# Shaping a nanobody against a recombinase catalytic domain

The target is a Pseudonocardiaceae protein containing a resolvase/invertase-type recombinase catalytic domain, and the sequence used here may be only one domain of it. The binding site consists of an exposed β-strand and the helices and loops around it, where aromatic side chains lie among many acidic ones.

Target sequence: MSNLKPLAYGYLRLSPEIDDGTVRVIELKVKQHAEALGYEFATYFYEDGSGCFSAWNELLTEVQRADAHHVIVPSLDHLTSHPILRLSLLQRAQEAKVEVHELSDE

The binder is a nanobody (VHH) of 117 residues, which starts as: EVQLVESGGGLVQPGGSLRLSCVGSGRISSIRIMGWYRQAPGQEPEFLARIADNGNTRYADSVKGRFTISRDLAKSTVYLQMDYLKPEDTAVYYCNAFAFGRGGRAWGQGTQVTVSS

Structure prediction before any mutation:
């Protein structure tokens, strides 16, 4: 069985109206950050800017399936800007053995 | 996992019309936006039109008034009606979809449109 780098996933909360060039810049930064941390980048999960979390829940399911432990976000505002909800979502990630990394968290 | 298949490309005379179709399959319920881009040889891809699941449309200035994007209300199918075609419209036309969830950006393989006498 091959020895593989730990997997990392990207999570982005984007408006459907956002420019493709802006999305590609964010995607590149997220992937490059994962690679700089020593992870193999798997793919992105995209969340609607309307405040739902269906993509977040789908991501946590995929992370468990893949036996992965790393999610990269541009900032925690992409998860949520609501402080109480943020703590709850981060606690659920911790319970799933998922570490959430921000781009600015160096 | 969204797959897109374009059709309807071909050869048409200047001033003519052509209708492109793009059929999505896979996780189509999560598609929020579908749209069209084109690329001529040696040029950057050019945005043409997009339509959101609420029916809102946007067009590039270069095609406004000549091209019309529409969708099948029941399915993840979009159309690009192209009227008053000019030789500079010659390009490969790509369908694009943006769906929320896993890997939510998808592109079709492209369909060639050639406007020539």
């Amino acid at each position: 069985m091959s020895n593989l780098k730990p997997l990392a996933y990207g999570y982005l909360r984007l408006s459907p109206e956002i420019d493709d060039g802006t999305v590609r810049v964010i995607e590149l930064k997220v992937k490059q950050h994962a690679e700089a941390l020593g992870y193999e980048f798997a793919t992105y999960f995209y969340e609607d800017g309307s405040g739902c979390f269906s993509a977040w829940n789908e991501l946590l399911t995929e992370v468990q399936r893949a036996d992965a432990h790393h999610v990269i976000v541009p900032s925690l505002d992409h998860l949520t800007s609501h402080p109480i909800l943020r703590l709850s979502l981060l606690q659920r990630a911790q319970e799933a053995k998922v570490e959430v990394h921000e781009l600015s968290d160096e | 996992e969204v797959q897109l298949v374009e059709s309807g490309g071909g050869l048409v005379q200047p001033g003519g019309s052509l209708r492109l179709s793009c059929v999505g399959s896979g996780r189509i319920s999560s598609i929020r936006i579908m749209g069209w881009y084109r690329q001529a040889p040696g040029q950057e891809p050019e945005f043409l039109a997009r339509i959101a699941d609420n029916g809102n449309t946007r067009y590039a200035d270069s095609v406004k008034g000549r091209f019309t994007i529409s969708r099948d209300l029941a399915k993840s199918t979009v159309y690009l009606q192209m009227d008053y075609l000019k030789p500079e419209d010659t390009a490969v036309y790509y369908c694009n979809a943006f769906a929320f969830g896993r890997g939510g950006r998808a592109w079709g393989q492209g369909t060639q449109v050639t406007v020539s006498s």

All structures and outcomes described here come from computational prediction, and none has been measured. Residues are numbered sequentially along each chain, without an antibody numbering scheme.

In the starting model, the binder's third complementarity-determining region (CDR3) runs along the target strand, with binder G101 and G103 forming backbone hydrogen bonds to target Y46 and Y44. Binder F98 and F100 rest against target Y46, while binder R102 and R105 form salt bridges with target E62 and E27, respectively. Each variant is built on the best design so far, called the parent, and compared with it.

## CDR1 and the side chains of CDR3

I33Y in the binder is expected to raise affinity for the target. The original CDR1 isoleucine lies against target P16, whereas the tyrosine hydrogen-bonds to target D20. Binder framework residue Y37 loses its own bond to that aspartate. A longer side chain with a hydroxyl donor plausibly suits this acidic spot, and I33Y is carried forward.

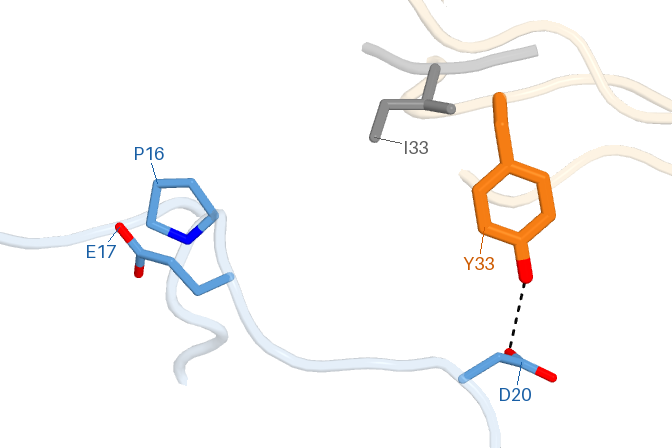
Binder mutation I33Y beside target P16, E17 and D20, with the old side chain in gray, the new one in orange and target residues in blue. Only one of the repeated predictions is pictured each time, with dashes for its possible hydrogen bonds; the text follows the consensus of the predictions, so the two can differ.

Carrying F100T+R102K, the modelled complex appears more stable than that of the parent. In CDR3, F100 contacts target L14, Y46, E47 and D48, of which the smaller threonine retains E47 and D48. The lysine preserves the salt bridge to target E62, adds contact with target T43 and, in this model, avoids the positive charge of target R65. Elsewhere, binder R32 gains a salt bridge to target D48, and binder R50 a hydrogen bond to the backbone of target P16. Neither mutation can be credited alone, and both pass into the parent.

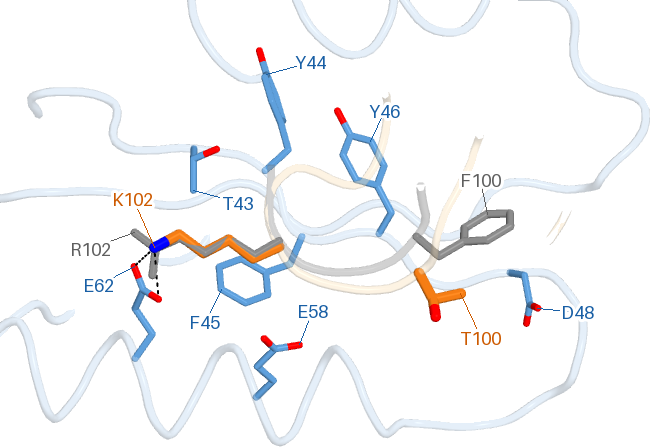
Binder mutations F100T+R102K, with target T43 through Y46, D48, E58 and E62.

The R58I+F98Q variant, modelled with the target, is seemingly a weaker binder. R58 in CDR2 only grazes target E17, and the isoleucine finds no lasting contact. In CDR3, glutamine keeps the phenylalanine's contact with target L14 but loses target Y46. A polar amide may be a poor match for this nonpolar patch, although either mutation could be responsible. The parent stays.

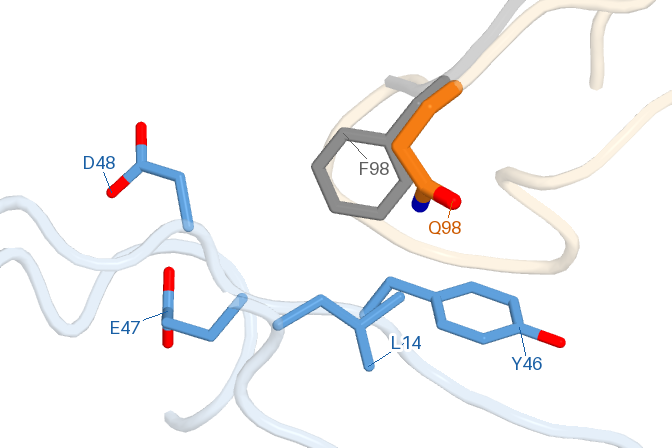
Binder mutation F98Q, with target L14, Y46, E47 and D48.

## The paired strands and neighboring charges

The predicted effect of R32S+G101S on binding is a large reduction. In CDR1, serine replaces the arginine's salt bridge to target D48 with a hydrogen bond. In CDR3, S101 keeps the backbone bond to target Y46 and adds a hydrogen bond to target E58. Next to it, however, binder K102 loses contact with target T43 and its salt bridge to target E62. A new salt bridge between binder R58 and target E17 apparently fails to compensate, and both mutations are dropped.

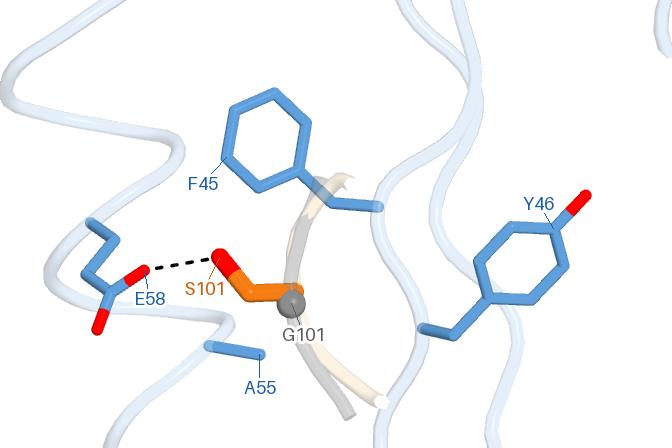
Binder mutation G101S, with target F45, Y46, A55 and E58.

In the Y33E+G101R variant, predicted recognition of the target is far poorer than in the parent. In the current parent, Y33 only brushes target P16, while G101 pairs with the backbone of target Y46. The variant cannot be placed reliably, so there are no new contacts to interpret. Repulsion from nearby acidic residues and crowding at the strand are both possible causes. Neither mutation is kept.

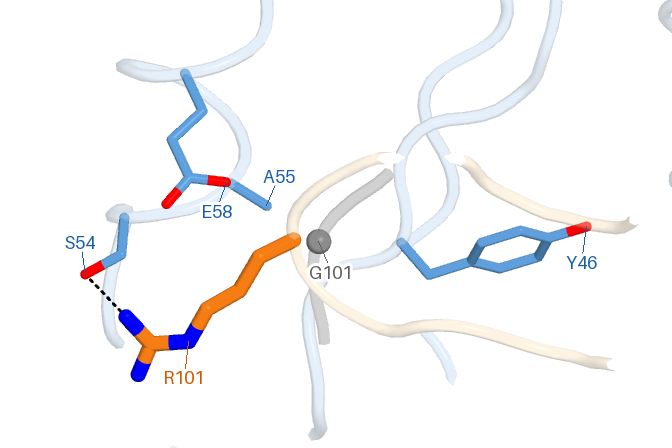
Binder mutation G101R, with target Y46, S54, A55 and E58.

Calculations indicate that G104I strongly disfavors complex formation. This CDR3 glycine makes only marginal contact with target Y46, yet replacing it leaves no dependable binding geometry. Glycine fits tight spaces and adopts backbone angles that are difficult for a β-branched residue such as isoleucine, and either property may matter here. The glycine is retained.

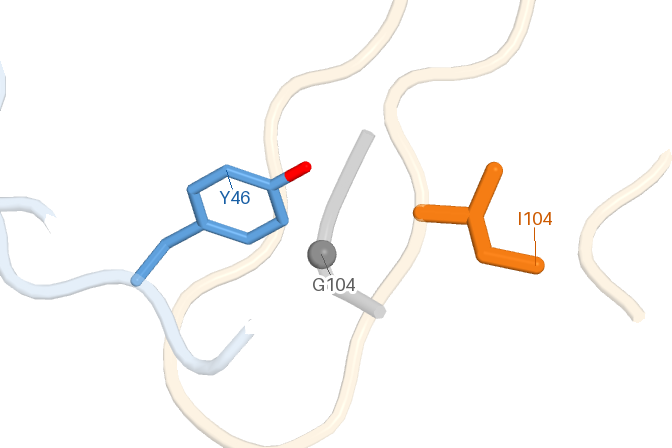
Binder mutation G104I beside target Y46.

R27K in the binder is expected to leave affinity essentially intact. Both arginine and lysine at this CDR1 position form a salt bridge with target E58, which suggests that either positive group serves. Binder F98 also picks up a contact with target D48, without evident benefit. The parent keeps R27.

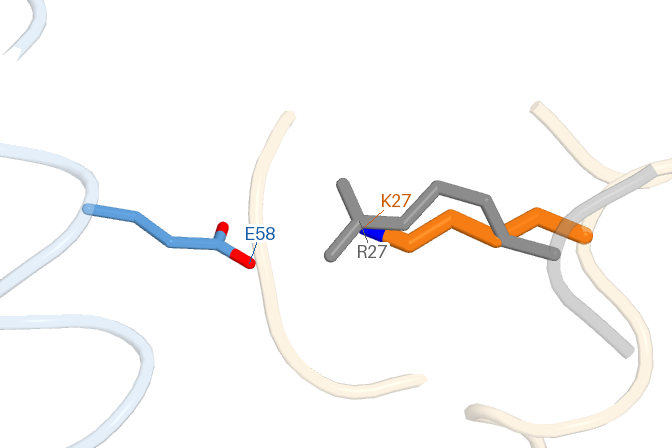
Binder mutation R27K beside target E58.

With R32E, the computed complex appears less stable than the parent complex. The CDR1 side chain still lies against target D48, but a salt bridge gives way to neighboring negative charges. Their repulsion, together with the lost attraction, probably explains the decline, and R32 stays.

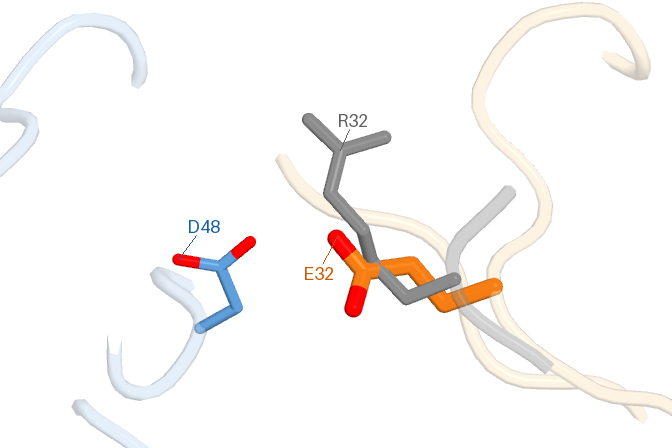
Binder mutation R32E beside target D48.

Modelled with G101S alone, the nanobody is seemingly a much weaker binder. The serine again maintains the backbone bond to target Y46 and adds a hydrogen bond to target E58. Meanwhile, binder K102 loses its packing against target E62 and sits close to the like charge of target R65. This mutation is thus enough for a large predicted loss without R32S, perhaps because even a small side chain disturbs the seating of the loop. It is discarded.

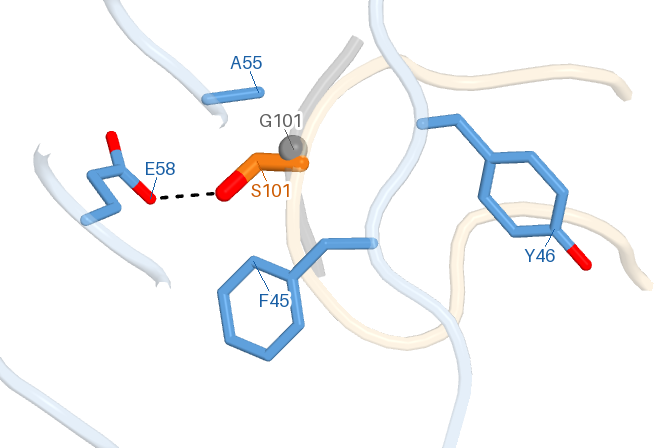
Binder mutation G101S, shown among target F45, Y46, A55 and E58.

Judged against the parent, the computed effect of G101L on binding is a large reduction. Leucine preserves the backbone bond to target Y46 and adds contacts with target S54, A55 and E58, so the contacts alone do not explain the loss. Serine and leucine both fare badly, as does the variant containing arginine. The likeliest inference is that position 101 needs the small size or backbone freedom of glycine, which remains in place.

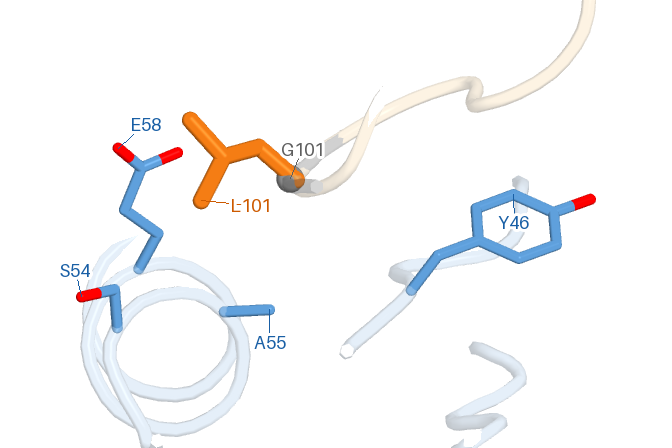
Binder mutation G101L, with target Y46, S54, A55 and E58.

## CDR3 around target Y46

Recognition of the target by the F98V+K102L variant is predicted to be far poorer than by the parent. Before the change, binder F98 covers target L14 and Y46, and binder K102 lies along target T43 and F45 while pairing with target E62. Afterward, no trustworthy arrangement of the complex emerges. Leucine cannot form the salt bridge, and valine may be too short to fill the phenylalanine's place, but their effects cannot be separated. The parent is unchanged.

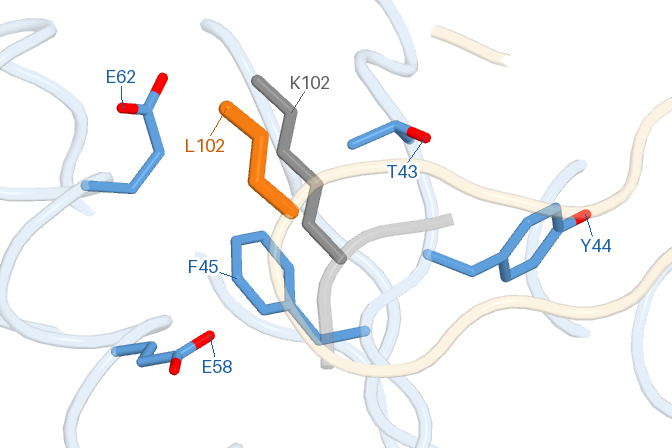
Binder mutation K102L, with target T43, Y44, F45, E58 and E62.

By calculation, G104L+R105S strongly disfavors formation of the complex. In the parent, R105 forms salt bridges with target D20 and E27 and leans on target V23 and Y46, despite the nearby positive charge of target R24. The variant's position on the target is uncertain. Serine lacks the charge and reach of arginine, but G104L removes a glycine already seen to be sensitive and might be enough to cause the loss. Both mutations are set aside.

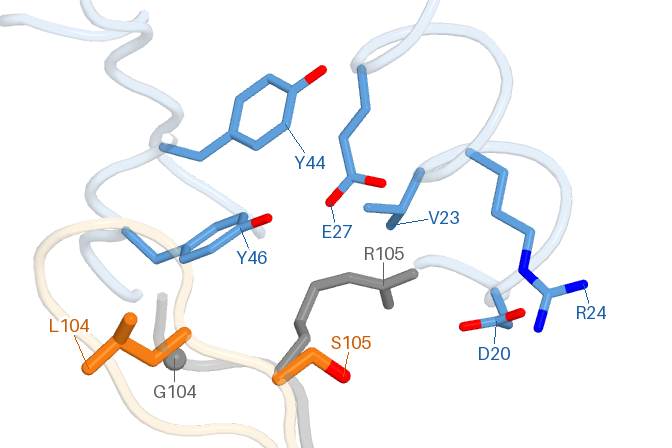
Binder mutations G104L+R105S laid onto the parent's pose, with target D20, V23, R24, E27, Y44 and Y46.

F98L in the binder is expected to raise affinity substantially. Leucine touches target L14 and Y46 just as phenylalanine does, and the differences appear elsewhere. Binder Y33 now rests against target D20, and both it and binder Y37 hydrogen-bond to that aspartate. Binder R50 loses its bond to target P16, and binder T100 its contact with target E47. The smaller hydrophobic side chain may let the nanobody settle toward target D20 while still covering the nonpolar patch. This variant becomes the parent.

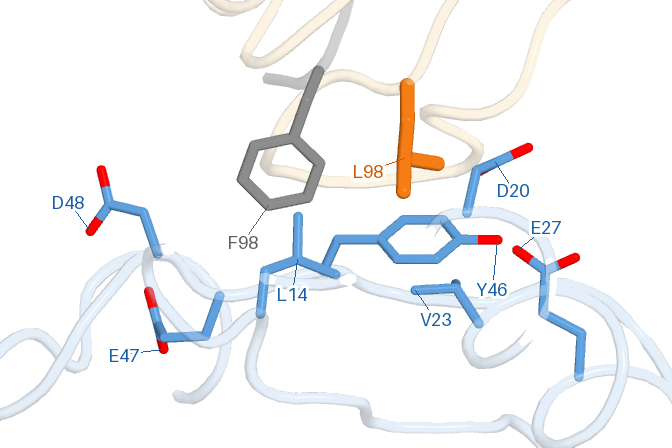
Binder mutation F98L, with target L14, D20, V23, E27 and Y46 through D48.

## The acidic rim of the site

Carrying the reversion Y33I, the modelled complex appears much less stable than that of the new parent. Isoleucine lies against target I18 and gives up the tyrosine's packing and hydrogen bond with target D20. This agrees with the earlier gain from I33Y and suggests that a nonpolar contact is a poor substitute for reaching the aspartate. Y33 is kept.

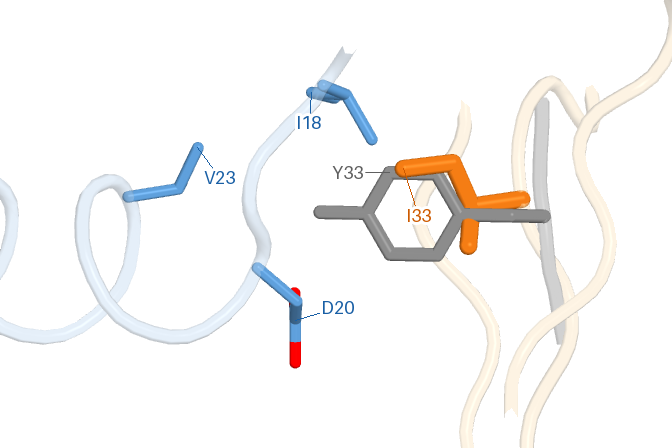
Binder mutation Y33I, with target I18, D20 and V23.

The T100I variant, modelled in the complex, is seemingly little different as a binder. Threonine touches target D48, and isoleucine extends that contact to target Y46 and E47. The added packing brings no clear advantage, and the threonine hydroxyl seems dispensable. The parent retains T100.

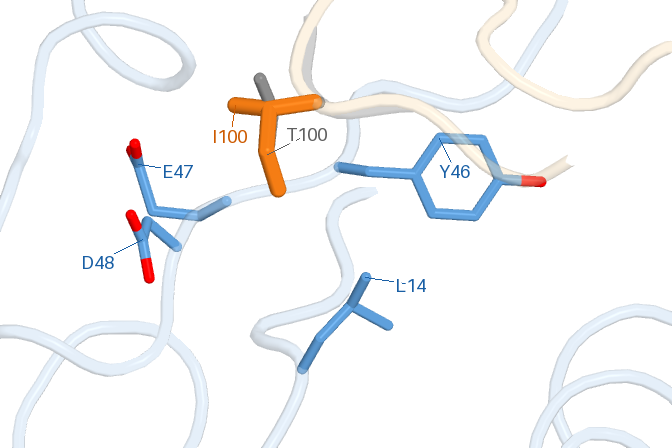
Binder mutation T100I, with target L14, Y46, E47 and D48.

The predicted effect of Y33I+K102R is a large reduction in binding. Binder position 33 again trades target D20 for target I18. At position 102, arginine loses contact with target T43 but keeps target F45 and the salt bridge to target E62, and both residues lie near target R65. Since Y33I alone produces a large loss, this result says little against arginine. Neither reversion is adopted.

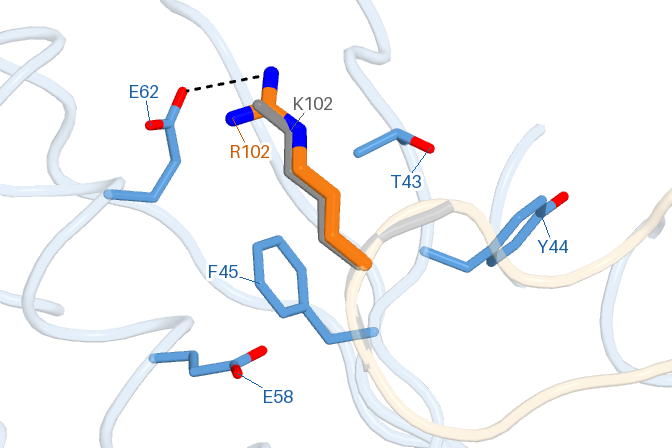
Binder mutation K102R, with target T43, Y44, F45, E58 and E62.

In the G103S+R105E variant, computed recognition of the target is far poorer than in the parent. Binder G103 normally pairs with the backbone of target Y44, and binder R105 bridges to target D20 and E27. The variant yields no credible docked structure. Glutamate would probably be repelled by those carboxylates, and serine might disturb the strand pairing, but neither mutation is tested alone. Both are rejected.

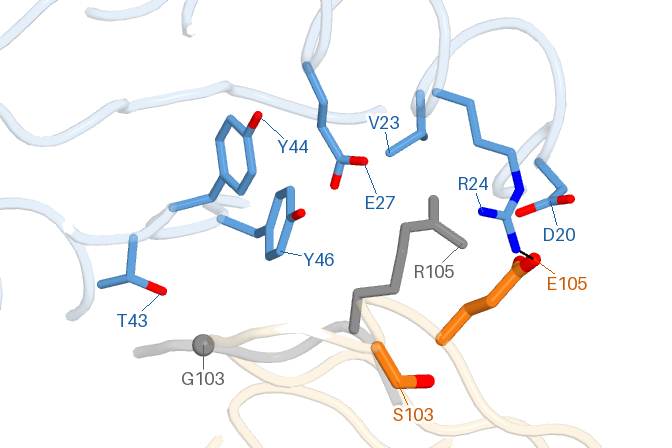
Binder mutations G103S+R105E, with target D20, V23, R24, E27, T43, Y44 and Y46.

## The interface as a whole

The best design carries I33Y+F98L+F100T+R102K. Its interface is modelled with confidence, and it is predicted to bind far better than the starting nanobody.

Final sequence: EVQLVESGGGLVQPGGSLRLSCVGSGRISSIRYMGWYRQAPGQEPEFLARIADNGNTRYADSVKGRFTISRDLAKSTVYLQMDYLKPEDTAVYYCNALATGKGGRAWGQGTQVTVSS

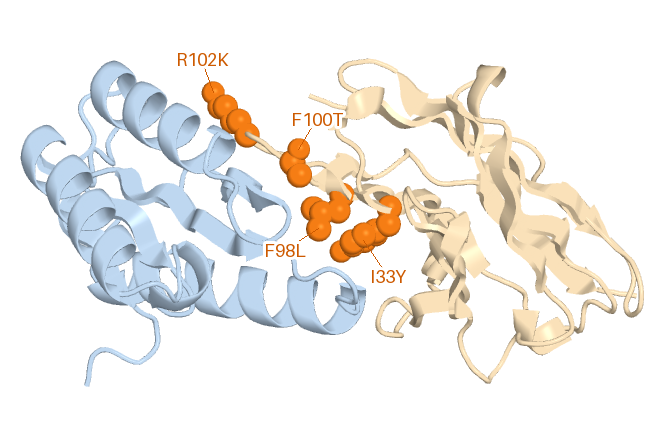
The whole final complex, with the target in pale blue, the binder in pale orange and side chains that differ from the start as orange spheres.

The predictions favor a binder whose CDR3 pairs with the backbone of target Y44 and Y46 and keeps its glycines. Single mutations support this at binder positions 101 and 104, while the evidence at 103 comes only from a double mutation. Beside the strand, they favor leucine at binder position 98 against target L14 and Y46, and tyrosine at 33 to join binder Y37 in bonding to target D20. Binder position 100 accepts threonine or isoleucine.

Around this core, the models favor positive side chains facing the target's acids: arginine at binder position 32 near target D48, and arginine or lysine at 27, which can pair with target E58. Binder K102 opposite target E62, and R105 opposite target D20 and E27, also appear worth preserving, although both are changed only alongside other mutations. The changes to avoid are negative charges facing this acidic rim, loss of the tyrosine at binder position 33, and side chains added at the CDR3 glycines, even when they make new contacts.